# Point mutations in a minibinder against a tetratricopeptide repeat family protein

A helical leucine stands out on the target, a tetratricopeptide repeat family protein from Gammaproteobacteria: methionines and aromatic rings of the starting 80-residue minibinder gather around it. Structures and binding outcomes here are all predictions, with no experimental measurements behind them.

Target sequence: MQSNILRRKGFCIGQVLLVLALFSGQSFADISSGQVAILKGDFPRAFKEFKVDADKGIAYAQAAVGVMLHLGQGVKRNLPQAFFWYKKAADQGYDAGVANVGIMYYKGAGTEQDDVKAYAWLDLASYIRGGREHNAKARAASFLSPAQLKKAQQLAVTLRKKFEKK

Starting binder: FNEADLDNMTSEEANAALRKELDKILKEAKAKVAATDDEEERKRLREQGKKQIGAVMILFMLEAPIKDFEKIWEDFKKEL

A model of the two together, with the target as the first chain:
């Protein structure tokens, strides 16, 4: 069973409170050193801290490394490497990793553009979140022939089965 | 089922929530900058605002898919 404090309800509200609390000097016992560095705006340190944990296979850290490479925060921007790290997190079923893989296939960012794969990965992201639809999934579907849509839906089933086996 | 799934957002809802938080940070940063004549303090306050925006961007992207986040990111950097 995976604990993910940052996936809790009200992420934007909780993150604002965390930033304010850190400037007041309060400590939060469950925050990683990489997260503390992000909240302090020390992005080079945040990247180094997350990279250590990402190399150990920690899915949250792999997604964080992916985001930081994607934005160019604390590290030189590198879309192929961002895709690589998102894919590692996604293969572990980490929600933000799955969603960003799908978006990057949709845009052809860091990987070849592919609406079939975009649909399938965004469908998995929706499944993980209890069925909420991503608008990029619907846009990817709009570019697919009926045969391609069926192929994408079959791939989505395959991805979901791999996720459920974990 | 109860309210347990309140946090699942569409891509559009996530983008709107992100923009709202970034607008709040930008507004507060601009107000702090406007409240001082000290150029060294203005520089410090702008850097603090940029760090806060960067932190929010990273943390939001860890929790939700953000469509067009690169444009959002560049737009907010230009405002400071």
């Amino acid at each position: 069973m995976q604990s993910n404090i940052l996936r809790r309800k009200g992420f934007c509200i909780g993150q604002v409170l965390l930033v304010l609390a850190l400037f007041s000097g309060q400590s939060f016992a469950d925050i990683s050193s990489g997260q503390v560095a992000i909240l302090k705006g020390d992005f080079p340190r945040a990247f180094k801290e997350f990279k250590v944990d990402a190399d150990k296979g920690i899915a949250y850290a792999q997604a964080a490394v992916g985001v930081m490479l994607h934005l160019g925060q604390g590290v030189k921007r590198n879309l192929p490497q961002a895709f690589f790290w998102y894919k590692k997190a996604a293969d572990q079923g980490y929600d933000a990793g799955v969603a960003n893989v799908g978006i990057m296939y949709y845009k052809g960012a860091g990987t070849e553009q592919d609406d079939v794969k975009a649909y399938a990965w965004l469908d998995l992201a929706s499944y993980i979140r209890g069925g909420r639809e991503h608008n990029a999934k619907a846009r990817a579907a709009s570019f697919l022939s009926p045969a391609q849509l069926k192929k994408a839906q079959q791939l989505a089933v395959t991805l979901r089965k791999k996720f459920e086996k974990k | 089922f109860n309210e347990a799934d309140l946090d699942n957002m569409t891509s559009e809802e996530a983008n709107a929530a992100l923009r709202k938080e970034l607008d709040k940070i930008l507004k507060e940063a601009k107000a702090k900058v406007a409240a001082t004549d000290d150029e060294e303090e203005r520089k410090r306050l702008r850097e603090q605002g940029k760090k806060q925006i960067g932190a929010v961007m990273i943390l939001f992207m860890l929790e939700a898919p953000i469509k067009d986040f690169e444009k959002i990111w560049e737009d907010f950097k230009k405002e400071l």

That leucine, Leu71, adjoins a nonpolar target surface formed by Ile38, Phe43, Val67 and Met68, where binder helix 3 rests. Each mutant is compared with the baseline, the best design so far, and only a mutation that improves on it is carried forward.

## F69P

The F69P mutant comes out ahead in the prediction and becomes the baseline. At the start of binder helix 4, Phe69 lies against target His70 and Leu71, whereas proline keeps only Leu71, in a shifted pose. Proline often suits a helix's first turn, so the benefit may come from backbone geometry.

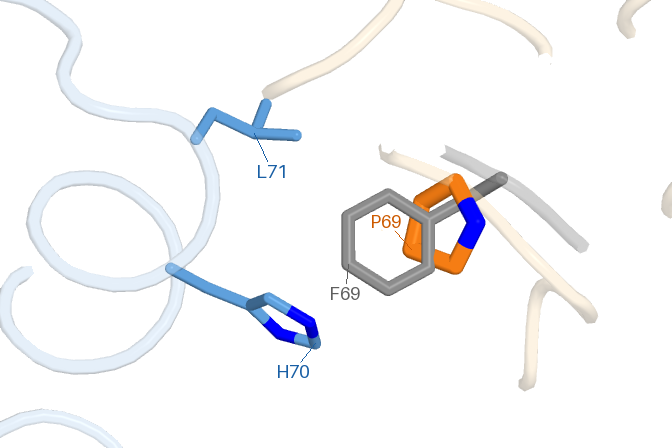
F69P, with the old side chain in gray, the new one in orange, and target His70 and Leu71 in blue. The close-ups each come from a single predicted structure, whose polar contacts are dashed; the discussion ignores those that don't recur across predictions.

## Q48E

Q48E leaves predicted affinity essentially unchanged. Neither glutamine nor glutamate at this helix 3 position holds a lasting target contact, so the added charge has no apparent partner.

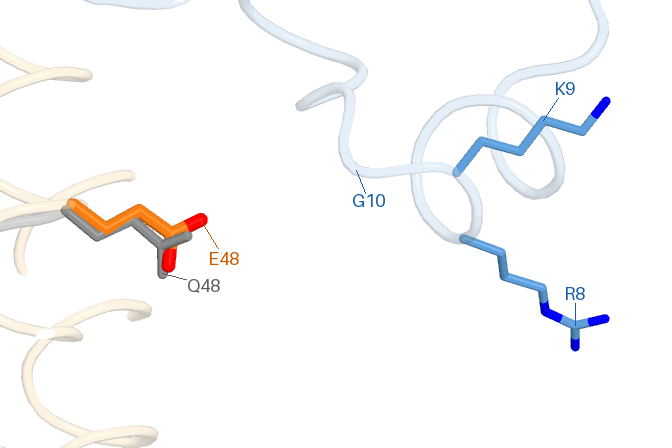
Q48E with target Arg8, Lys9 and Gly10.

## E13W

Computed binding holds level with E13W. Glu13 in binder helix 2 has no stable partner, while tryptophan reaches target Leu6. As the binder moves, its Pro65 meets target Ala99, but its own Leu6 and Asp7 lose backbone hydrogen bonds to target Arg129. The gains and losses may cancel.

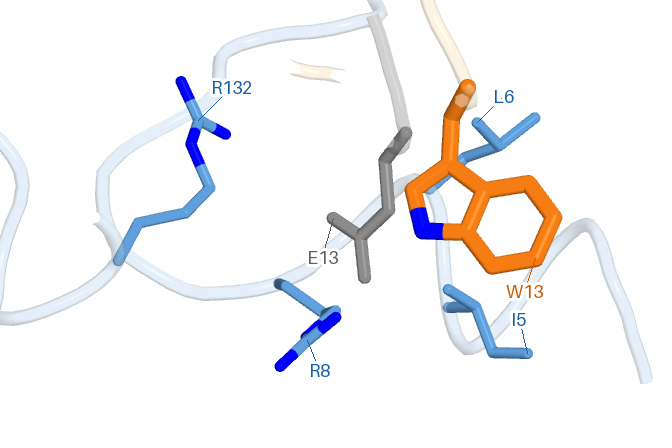
E13W with target Ile5, Leu6, Arg8 and Arg132.

## E70L

The E70L mutant roughly ties with the baseline. Glu70 in binder helix 4 hydrogen-bonds to target His70 and forms a salt bridge with Arg77; leucine instead rests against both and Leu71. In the altered pose, binder Glu74 takes over the salt bridge, possibly compensating, while binder Asp7 loses its backbone bond to target Arg129.

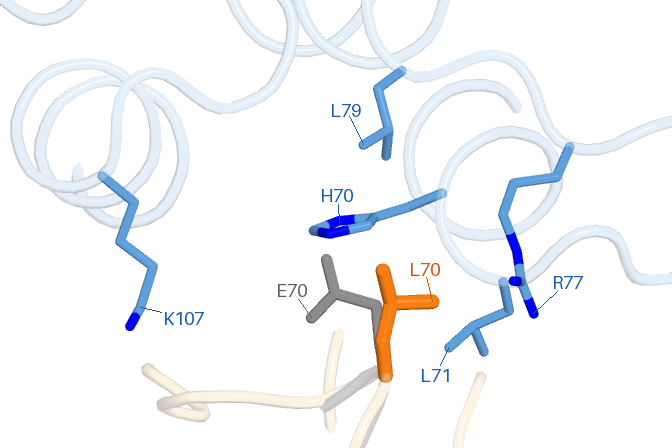
E70L with target His70, Leu71 and Arg77.

## L62Y

Predicted affinity falls with L62Y. Leu62 in binder helix 3 nestles among target Tyr60, Ala63, Ala64 and Val67. Tyrosine keeps the alanines and hydrogen-bonds to target Gln35 and, through the backbone, Tyr94, but loses Tyr60 and Val67. The pose changes, bringing binder Pro65 onto target Ala99. The larger, polar-tipped ring probably fits this nonpolar pocket less well.

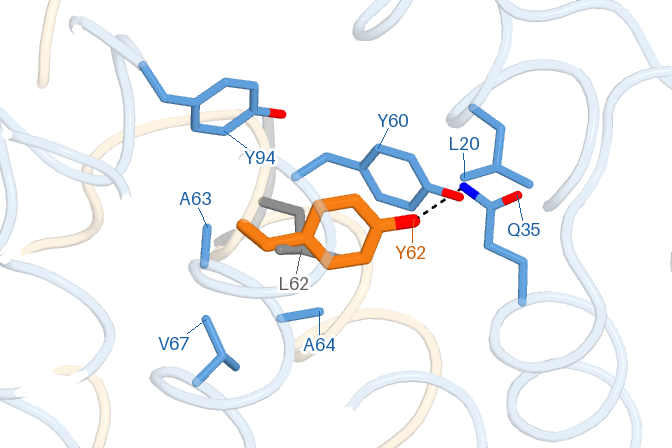
L62Y with target Gln35, Tyr60, Ala63, Ala64, Val67 and Tyr94.

## N8S

N8S makes little difference to computed binding. Asn8 in binder helix 1 has a backbone hydrogen bond to target Arg132, while serine has no persistent contact. The binder shifts, and its Leu6 loses a backbone bond to target Arg129, suggesting that these bonds are dispensable.

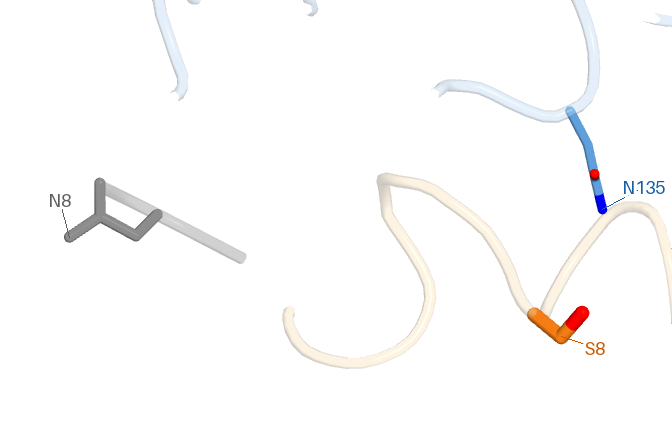
N8S with target Asn135, the old binder overlaid on the new pose.

## E3L

With E3L, predicted affinity rises, and the mutation joins F69P in the baseline. Glu3 in binder helix 1 lies against target Val19 and Phe23; leucine retains only Phe23. In the adjusted pose, binder Pro65 gains target Ala99 and binder Asp7 loses its backbone bond to target Arg129. Removing a charge from nonpolar surroundings plausibly explains the gain.

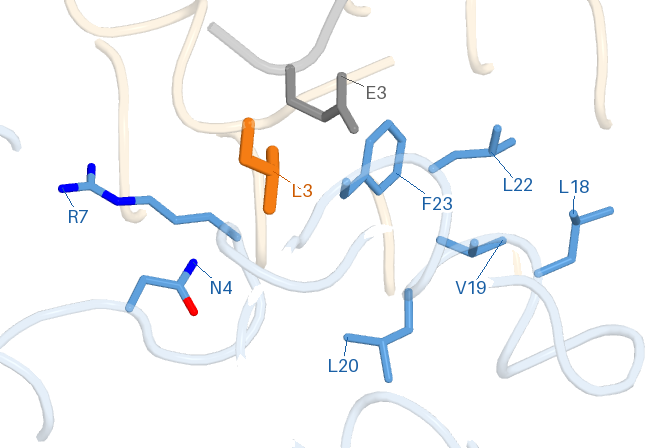
E3L with target Val19, Leu22 and Phe23.

## E12D

The prediction is about the same for E12D. The shorter acid in binder helix 2 gives up packing against target Asn135 but preserves the hydrogen bond to it, which may be sufficient.

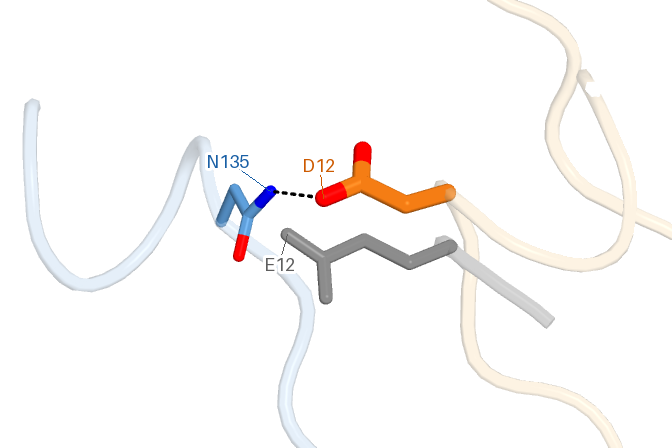
E12D with target Asn135.

## K67R

K67R has no appreciable effect on predicted affinity. Either residue in this binder loop places a positive charge near target Arg139, so any repulsion presumably remains. Binder Leu3 loses contact with target Phe23 at no evident cost.

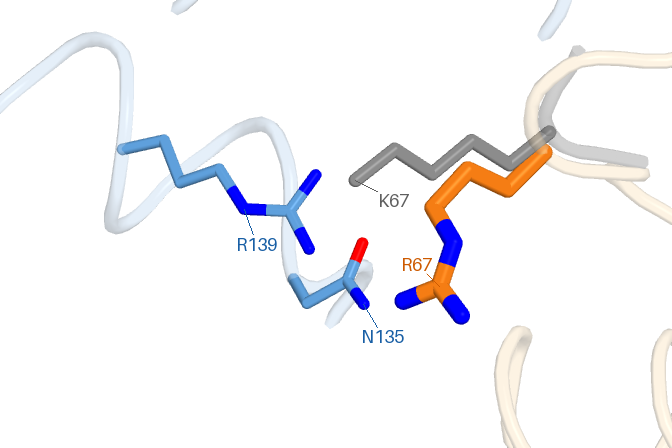
K67R with target Asn135 and Arg139.

## Q48L

Computed binding stays level with Q48L. Binder Gln48 only grazes target Gln15 in this baseline, and leucine finds no regular partner. Together with Q48E, this suggests that the position contributes little to the interface.

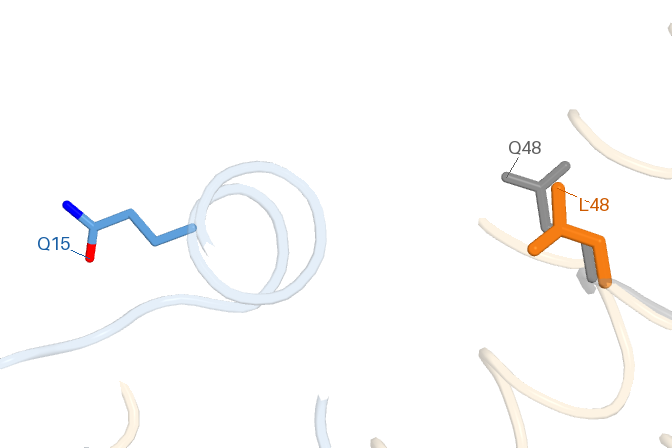
Q48L with target Gln15.

## I66Q

The I66Q mutant comes out far behind in the prediction. Both residues, in the loop after binder helix 3, merely brush target Ile103, so direct contacts do not explain the drop. The pose moves: binder Pro65 and Pro69 gain target Asn100 and Leu71, while binder Leu3, Met9 and Leu62 lose target Phe23, Arg129 and Tyr94, respectively. Isoleucine may support the loop's shape.

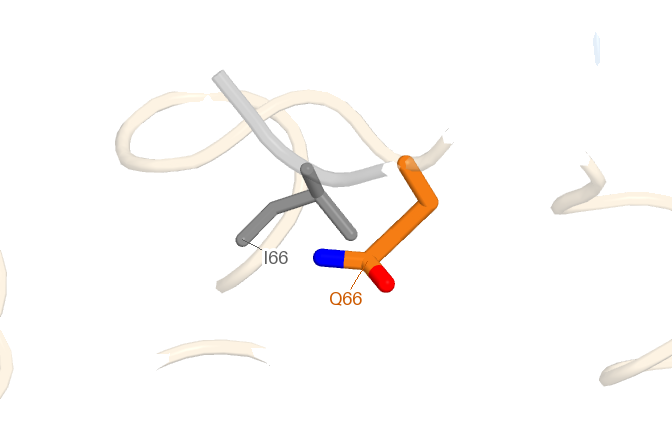
I66Q, with no target residue close enough to draw.

## K51I

Computed binding goes down with K51I. Lys51 in binder helix 3 lies against target Gly41, whereas isoleucine only skims Gly41 and Phe43. The shorter, branched side chain probably lacks the reach of lysine.

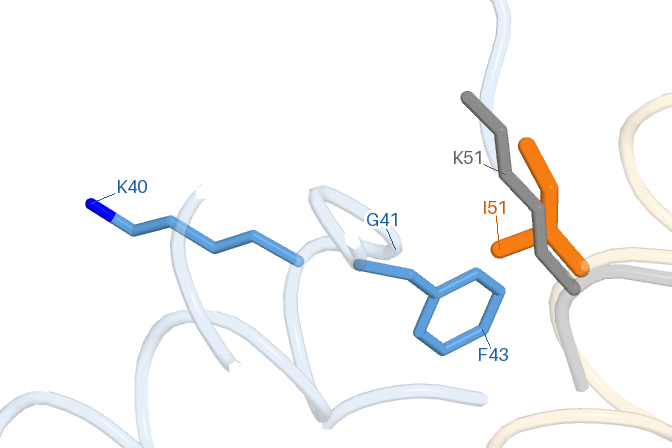
K51I with target Lys40, Gly41 and Phe43.

## F1G

F1G falls behind the baseline in the prediction. The binder's N-terminal phenylalanine lightly touches target Leu22; in a changed pose, glycine sits loosely by target Tyr106 and Phe143. Binder Leu3 leaves target Phe23, and binder Leu6 and Met9 lose backbone bonds to target Arg129. A more flexible terminus may unsettle helix 1.

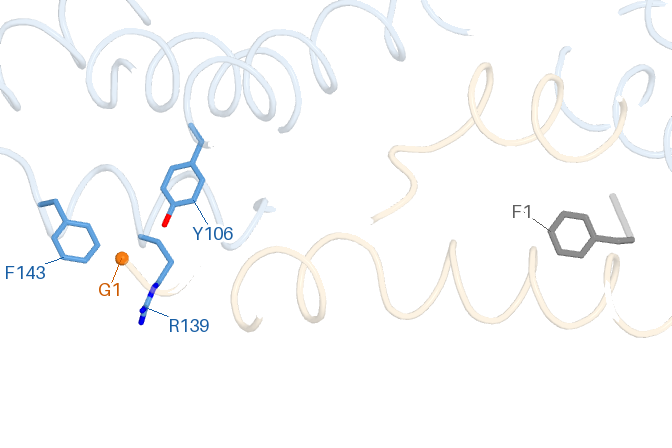
F1G with target Tyr106, Arg139 and Phe143, the old binder overlaid on the new pose.

## S11R

Predicted affinity falls sharply with S11R. Ser11 in binder helix 2 fits against target His134 and hydrogen-bonds to it, while arginine makes only glancing contact. The displaced binder brings its Leu59 to target Val19, but its Leu3, Met9 and Pro65 lose target Phe23, Arg129 and His134, respectively. Arginine seems too bulky for this close approach.

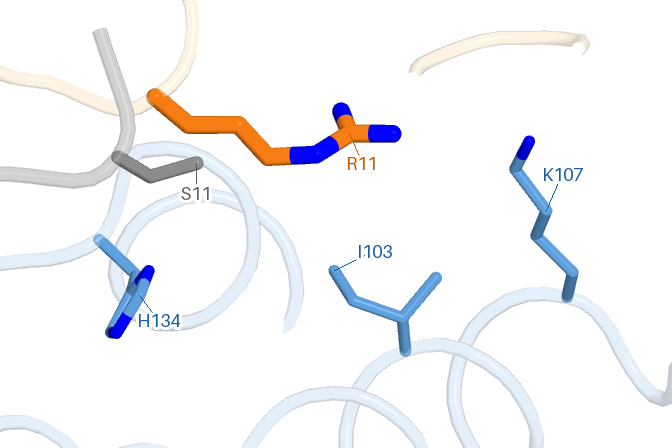
S11R with target Ile103, Lys107 and His134.

## E63P

With E63P, computed binding goes down steeply. The backbone hydrogen bond from this position to target Arg129 survives, but binder Met61 loses target His70 and binder Leu62 loses target Val67. Proline lacks the amide hydrogen needed late in a helix, so it may distort the end of helix 3.

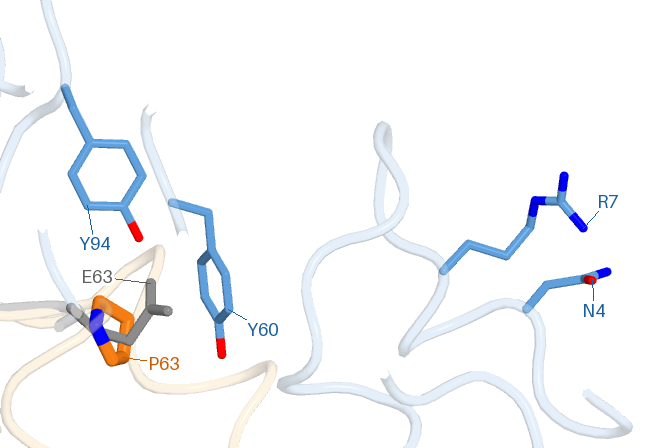
E63P with target Asn4, Arg7, Tyr60 and Tyr94.

## W73M

Computed binding goes up with W73M, which enters the baseline. Methionine in binder helix 4 covers target Leu71 and Gln73, as tryptophan does. Binder Glu70 now also leans on target Arg77, and binder Lys77 hydrogen-bonds to target Gln73, although binder Leu3 loses target Phe23. The slimmer, flexible side chain may let the helix settle closer.

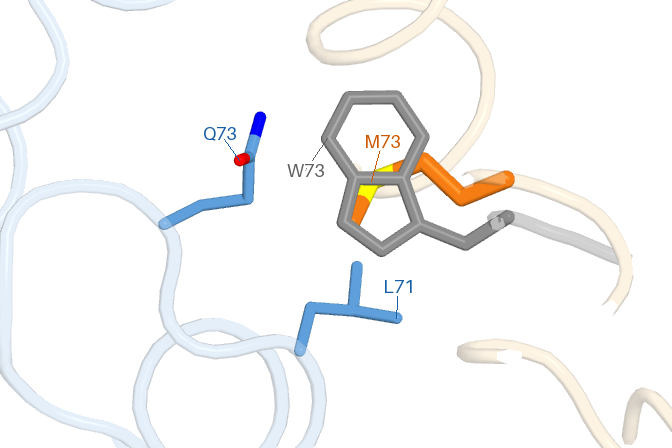
W73M with target Leu71 and Gln73.

## D7E

D7E leaves predicted affinity about where it is and is not kept. Asp7 in binder helix 1 has a backbone hydrogen bond to target Arg132; glutamate retains it and adds a similar bond to Arg129, apparently of little value.

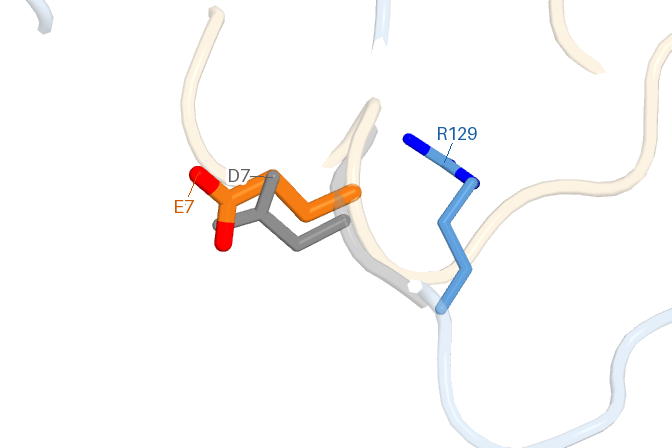
D7E with target Arg129.

## F69P, E3L and W73M together

The best design carries F69P, E3L and W73M. It comes out far ahead of the starting binder in the prediction, with a confidently modelled interface.

Final binder: FNLADLDNMTSEEANAALRKELDKILKEAKAKVAATDDEEERKRLREQGKKQIGAVMILFMLEAPIKDPEKIMEDFKKEL

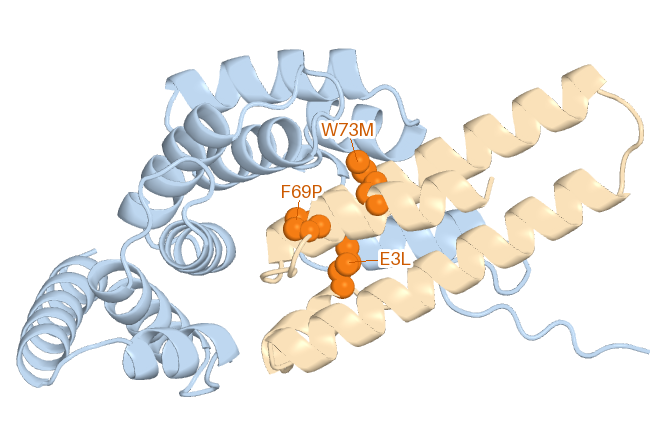
The final complex, with the target in pale blue, the binder in pale orange and the side chains that differ from the start as orange spheres.

## What the predictions favor

The modelled interface centers on nonpolar side chains of binder helix 3. Binder Ala55, Ile58 and Leu59 cover the region around target Ile38, and binder Met57 and Met61 meet target Leu71, although no mutant tests these positions. Binder Leu62 fills the pocket by target Ala63 and Val67, where leucine is preferred to tyrosine.

Around this core, the predictions favor binder Pro69 and Met73 over the original aromatic residues beside target Leu71, and leucine over glutamate at position 3, which ends up against target Leu22. They also favor keeping the binder's small, polar Ser11, long Lys51, and nonpolar Ile66 and Phe1. At the rim, acidic binder Asp68 and Glu70 pair with target Lys107 and Arg77, though Glu70 is replaceable.

The predictions argue against proline at the end of helix 3, a bulky cation at position 11, a polar replacement at 66, a shorter branched residue at 51 and glycine at the N-terminus. An added contact alone, as at binder position 7 or 13, does not ensure higher predicted affinity.